Fitting a minibinder to a bacterial tetratricopeptide repeat protein

A surface that mixes oily and polar groups poses a chemical problem: a binder has to cover the first without depriving the second of hydrogen-bond partners. This site on a tetratricopeptide repeat protein from Escherichia coli is such a surface, with leucines and tyrosines among charged side chains, amides and loop backbone. All structures and binding effects described here are computed rather than measured.

The target sequence is: SAQYKLARISRFADEPLRNYEEALQWYLSAATQGHDLAQYELGQMYIQGIGVERDEVQAHRWFLQSAEQGYLHAQYHTARLYSGSESIPQD

The starting binder, 94 residues long, is: SKERERRIKDLEEAVRVQKRLKKNLKINYAKLAKLIKYLEYELENTDPDDSDYEDLEEDLEEAKDLYKMAFATIKMLERSIAKKERIIARLKAQ

The binder meets the site with two helices. The first runs past the target's Tyr82, Gln75, Glu68 and Gly70, while the second lies along its Leu72, Tyr76, Ala79 and Ser83. Each round makes substitutions in the best design so far and is judged against it.

Round one changes the binder's Lys34 to Glu, reversing a charge on the first helix that has no steady target contact. The modeled complex suggests that binding stays about the same. Glu34 finds no partner either, which probably explains the indifference, although the binder's Ala70 and Met76 lose contacts with the target's Leu72 and Tyr76, respectively. The substitution is not kept.

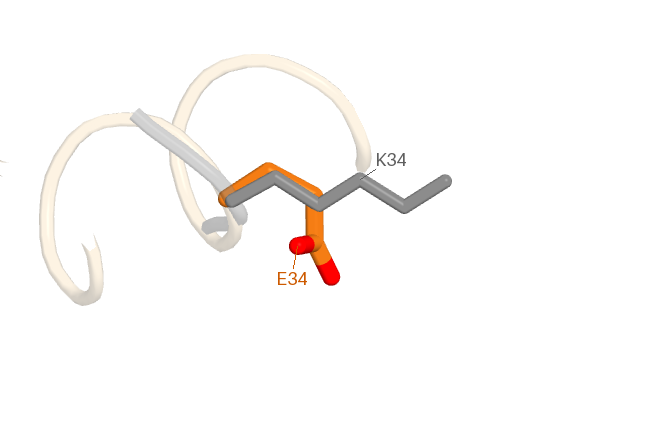
Lys34 to Glu, with no target residue near enough to draw; in the close-ups the old side chain is gray, the new one orange and target residues blue. The close-ups each come from a single predicted structure, whose polar contacts are dashed; the description keeps to bonds found in a majority of the models.

Round two changes the binder's Leu25, which rests against the target's Gln75, to Phe. The result is a predicted regression from the best design so far. The variant cannot be placed with confidence, so its contacts are unknown. A rigid aromatic ring may fit this spot less well than leucine's compact branch. Leu25 stays.

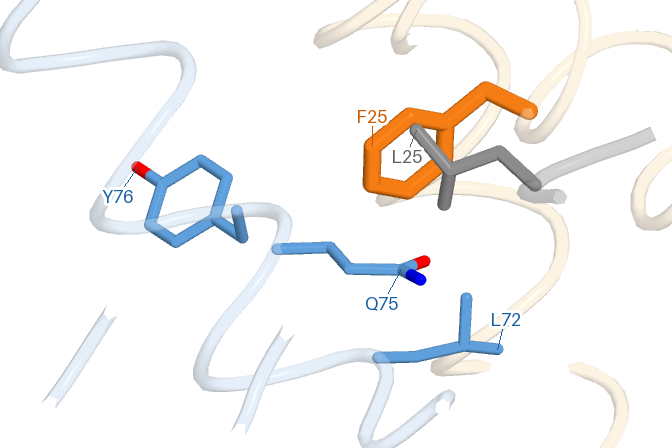
Leu25 to Phe, beside the target's Leu72, Gln75 and Tyr76.

Round three changes the binder's Met76 to Leu. The methionine, on the second helix, spreads over the target's Tyr76, Ala79, Arg80 and Ser83. The computed consequence is roughly preserved binding. The shorter leucine retains only Arg80 and Ser83, and the binder's Ala70 loses the target's Leu72, so these missing contacts seem to contribute little. With no clear gain, Met76 remains.

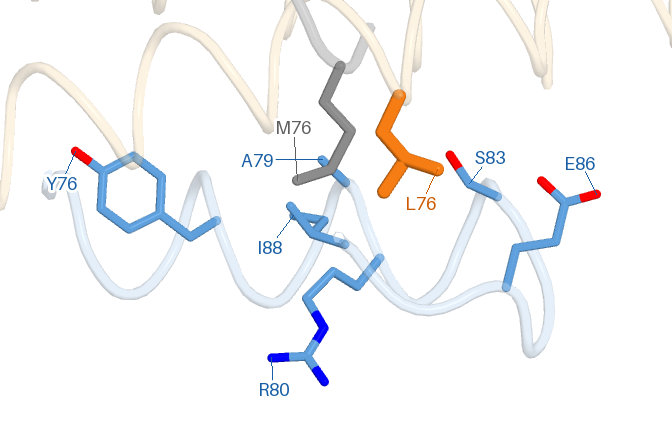
Met76 to Leu, with the target's Tyr76, Ala79, Arg80 and Ser83.

Round four changes the binder's Asn28 to Leu. The asparagine hydrogen-bonds to the target's Gln75 and to the loop backbone at Gly70. This substitution is predicted to weaken binding greatly, and no reliable pose emerges. Leucine is similar in size but its side chain cannot form hydrogen bonds, so losing the amide's link between loop and helix is the likely cost. Asn28 is retained.

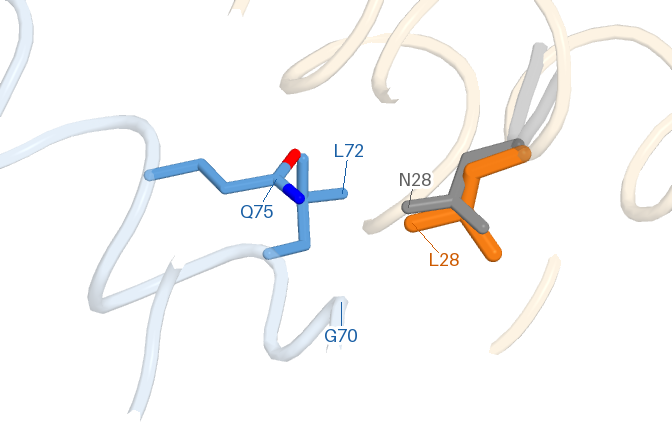
Asn28 to Leu, near the target's Gly70, Leu72 and Gln75.

Round five changes the binder's Leu21, which lies against the target's Gln75 and Thr78, to Asn. Modeling suggests that this loosens binding, and it leaves the arrangement of the complex uncertain. Polar residues also offer carbon surfaces for packing, and an amide pressed against these would probably give up water without adequate compensation. The leucine stays.

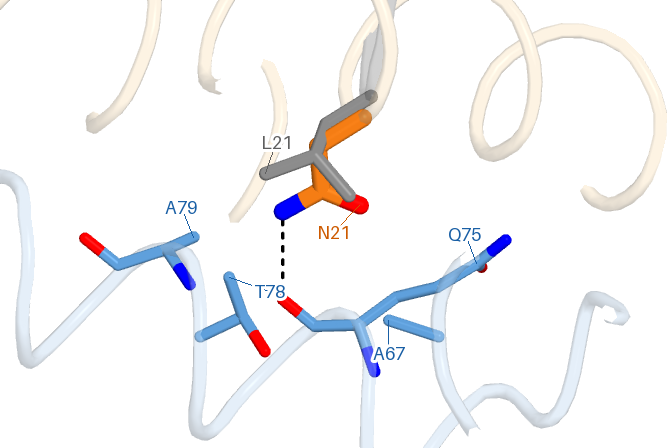
Asn in place of Leu21, among the target's Ala67, Gln75, Thr78 and Ala79.

Round six changes the binder's Asp10 to Glu and Leu25 to Met. Asp10 has no steady target contact, while Leu25 touches the target's Gln75. The pair is a large predicted regression, with no trustworthy pose, and is discarded. The effects cannot be separated, but together with round two this hints that position 25 needs leucine's shape as well as its hydrophobicity.

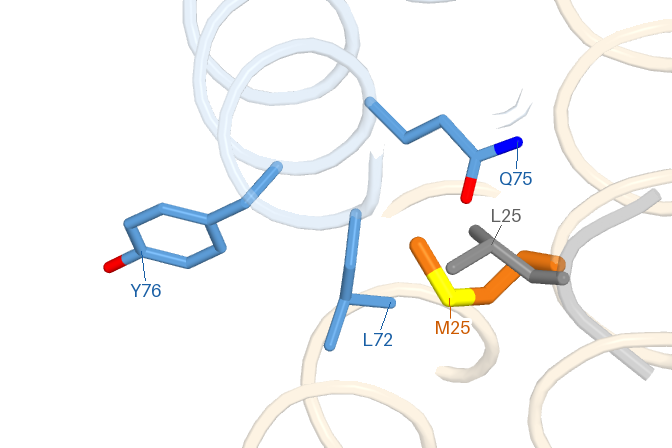
Leu25 to Met, with the target's Leu72, Gln75 and Tyr76.

Round seven changes the binder's Gln18 to Phe and Ser80 to Thr. Gln18 leans on the target's Tyr82 and hydrogen-bonds to its Ser83, which the binder's Ser80 also touches. The expected consequence is weakened binding, and the model settles on no clear placement. Phenylalanine cannot supply the hydrogen bond, and threonine's extra methyl might crowd the same serine. Either could be responsible, and neither is kept.

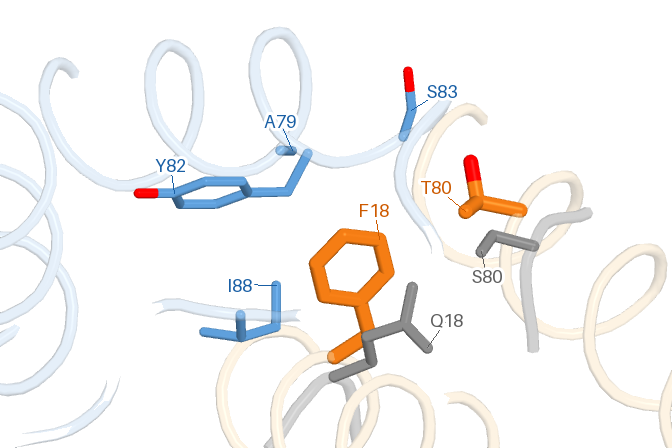
Gln18 to Phe and Ser80 to Thr, around the target's Ala79, Tyr82 and Ser83.

Round eight pairs the binder's Gln18 to Phe with Asn28 to His, replacing the amides that bond to the target's Ser83 and to its Gly70 and Gln75. The combination greatly weakens predicted binding and gives no dependable pose. The drop exceeds that of round seven, which shares Phe18, hinting that histidine's ring cannot reproduce asparagine's bonding geometry. Both amides remain.

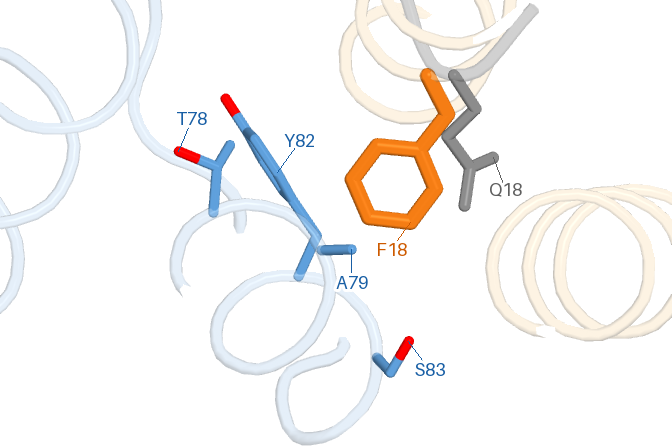
Gln18 to Phe, near the target's Thr78, Ala79, Tyr82 and Ser83.

Round nine changes the binder's Asn24, which only grazes the target's Glu68 and Gln75, to Leu. The modeled complex suggests tighter binding. Leu24 settles against Glu68, plausibly using the carbon stem of that side chain. Unlike Asn28, this asparagine has no steady hydrogen bond with the target to lose, so the added packing probably comes cheaply. The variant becomes the best design so far.

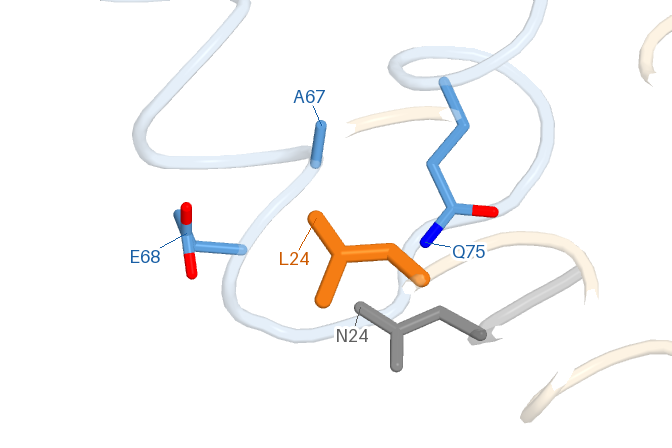
Asn24 to Leu, beside the target's Ala67, Glu68 and Gln75.

Round ten changes the binder's Leu66 to Met and Arg90 to Lys. Leu66 touches the target's Leu72, and Arg90 has no lasting contact. The prediction shows little change from the best design so far. Met66 still meets Leu72 and Lys90 remains unengaged, so both conservative swaps appear to leave the interface much as it was. Neither is carried forward.

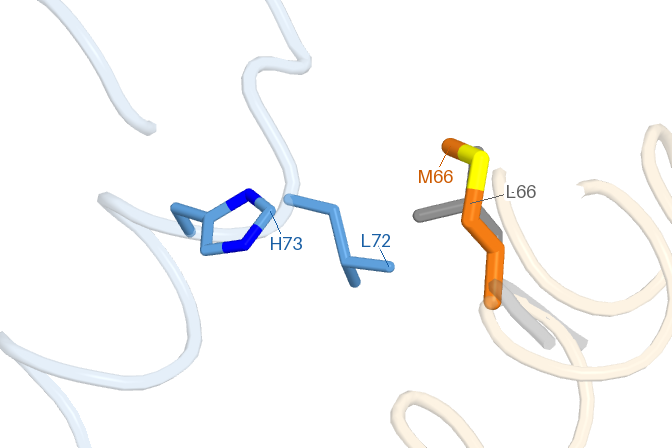
Leu66 to Met, with the target's Leu72 and His73.

Round eleven changes the binder's Ala14 to Val and Met69 to Arg. Ala14 touches the target's Tyr82, while Met69 covers its Leu72, His73 and Tyr76. The computed consequence is strengthened binding, and both are kept. Val14 holds Tyr82 and reaches the target loop at Glu86 and Ser87, whereas Arg69 retains only Tyr76. The binder's Asp10, Glu13 and Leu25 gain contacts with the target's Ser87, Ile88 and Tyr76, respectively, though the binder's Lys84 loses its hydrogen bond to the Tyr82 backbone. Fuller packing against the loop is a plausible cause, but neither substitution is tested alone.

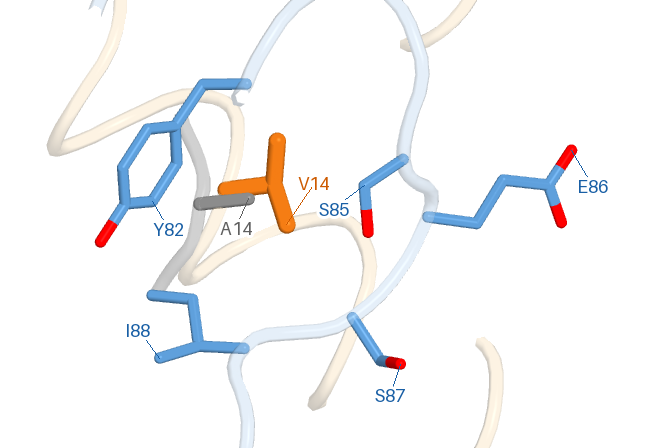
Ala14 to Val, near the target's Tyr82 and its loop from Ser85 to Ile88.

Round twelve changes the binder's Asp10, now resting on the target's Ser87, to Leu. This is predicted to weaken binding. Leu10 moves to the target's Ile88, while the binder's Leu11, Glu13 and Val14 lose their respective contacts with Glu86, Ile88 and Tyr82. The new oily contact seems to come at the price of unsettling its neighbors. Asp10 stays.

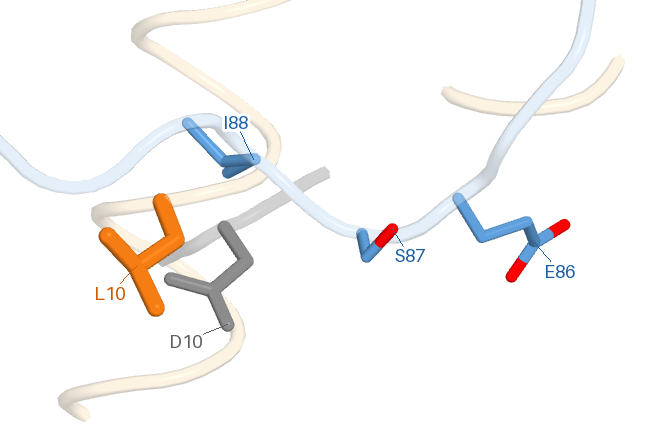
Asp10 to Leu, beside the target's Glu86, Ser87 and Ile88.

Round thirteen changes the binder's Val17 to Met and Ile87 to Lys. Val17 sits against the target's Tyr82 and Ile88, while Ile87 only brushes its Glu86. Modeling suggests that the pair tightens binding, and both are carried forward. Met17 keeps valine's partners and extends to the target's Leu64, and Lys87 lies along Glu86 and forms a salt bridge with it. The binder's Leu21 gains contact with Gln75 and Tyr82, and its Lys84 regains the backbone bond. Longer hydrophobic reach and charge pairing may both contribute.

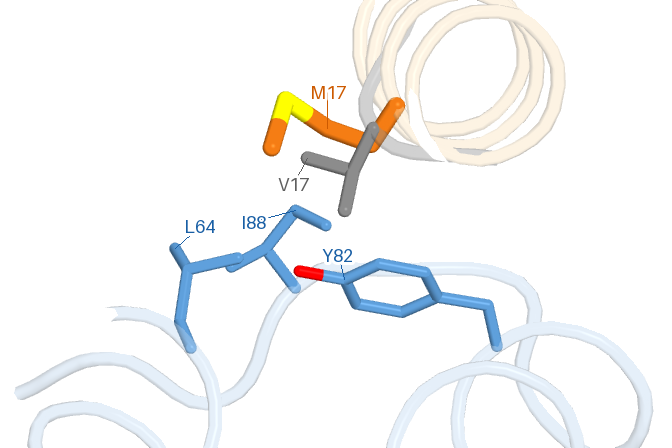
Val17 to Met, among the target's Leu64, Tyr82 and Ile88.

Round fourteen changes the binder's Asp10 to His and Val14 to Asn. Asp10 touches the target's Ser87, and Val14 now nestles among its Tyr82, Glu86, Ser87 and Ile88. The pair is a predicted regression and is dropped. His10 only skims the target's Gln90, and Asn14 keeps just Tyr82. The binder's Met17 also loses Ile88, and its Leu21 loses Gln75 and Ala79. The first helix apparently slackens its hold on the loop, through either change or both.

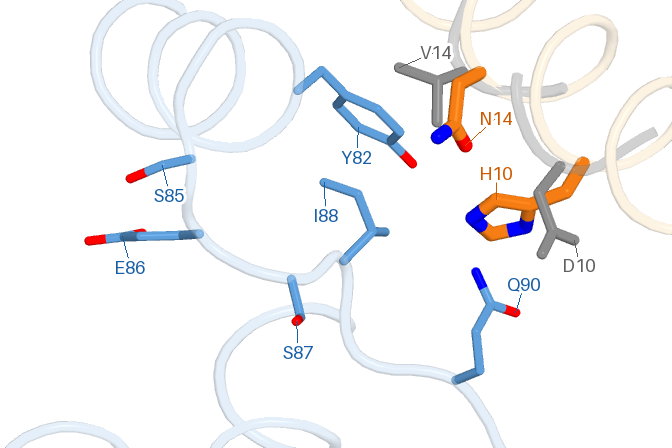
Val14 to Asn and Asp10 to His, with the target's Tyr82, Ser85 to Ile88, and Gln90.

Round fifteen changes the binder's Asp10 to Ser and Asn28 to Lys. Asp10 contacts the target's Ser87, while Asn28 bonds to its Gly70 and Gln75 and touches Leu72. The expected consequence is greatly weakened binding. Ser10 hydrogen-bonds to the target's Glu86 backbone. Lys28 keeps Gly70 and Leu72 but loses the bond to Gln75, and the binder's Leu21 and Lys87 lose packing against Gln75 and Glu86. Ser10 may share the cost, but every replacement of Asn28 accompanies a large predicted drop, suggesting that its two-sided bonding matters. Neither substitution is kept.

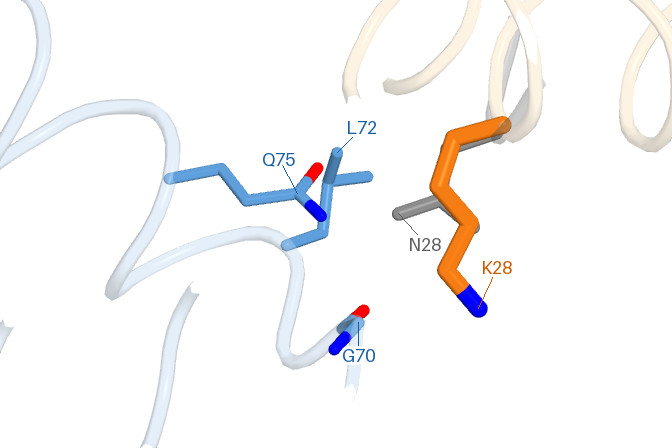
Asn28 to Lys, near the target's Gly70, Leu72 and Gln75.

Round sixteen changes the binder's Met17 to Leu and Leu32 to Ile. Met17 spans the target's Leu64, Tyr82 and Ile88, while Leu32 hardly reaches its Leu72. Together they greatly weaken predicted binding and are set aside. Leu17 falls short of Leu64, and Ile32 remains marginal. Shorter reach may matter, as may isoleucine's poorer fit within helices, but the contacts alone do not explain so large a drop.

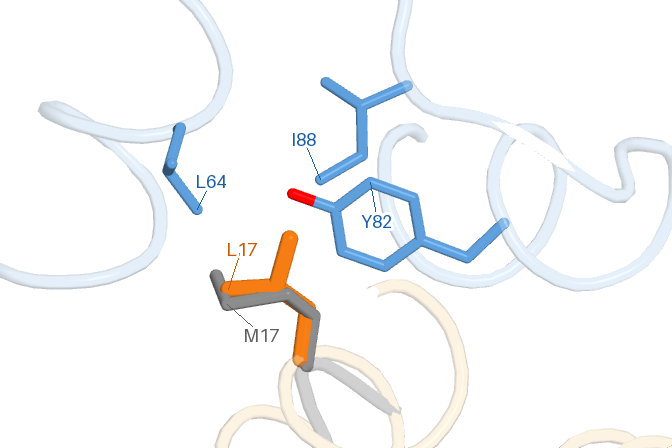
Met17 to Leu, with the target's Leu64, Tyr82 and Ile88.

The best design overall comes from round thirteen and carries Ala14 to Val, Val17 to Met, Asn24 to Leu, Met69 to Arg and Ile87 to Lys. It is predicted to bind far better than the start, with a confidently modeled interface.

Its sequence is: SKERERRIKDLEEVVRMQKRLKKLLKINYAKLAKLIKYLEYELENTDPDDSDYEDLEEDLEEAKDLYKRAFATIKMLERSIAKKERKIARLKAQ

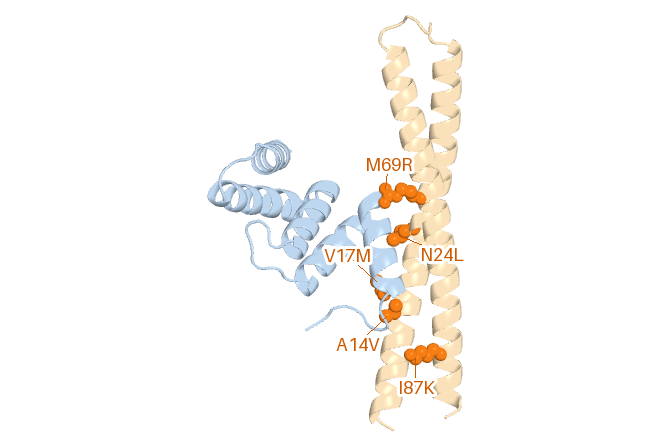
The whole final complex, with the target pale blue, the binder pale orange and side chains that differ from the start as orange spheres.

For this target, the predictions favor a first helix that combines well-sized hydrophobic side chains with precisely placed amides. Leucines at binder positions 21, 24 and 25 cover the target around Glu68, Gln75 and Thr78. Val14 and Met17 suit the patch around its Tyr82, Ile88 and Leu64, though each arrives with a partner substitution. Asn28, linking the target's Gly70 and Gln75, appears especially hard to replace, and Gln18 is worth keeping for its bond to Ser83. The binder's Arg20 and Lys87 supply positive partners for the target's Glu68 and Glu86.

Along the second helix, the predictions tolerate either leucine or methionine at binder positions 66 and 76. Arg69 has no demonstrated benefit of its own and sits near the like charge of the target's Arg80. The predictions argue against removing the hydrogen-bonding amides, putting asparagine at binder position 21 and probably 14, reshaping Leu25, or trading Asp10 for leucine. They favor added packing where a side chain has no steady bond to give up and its neighbors can keep their contacts.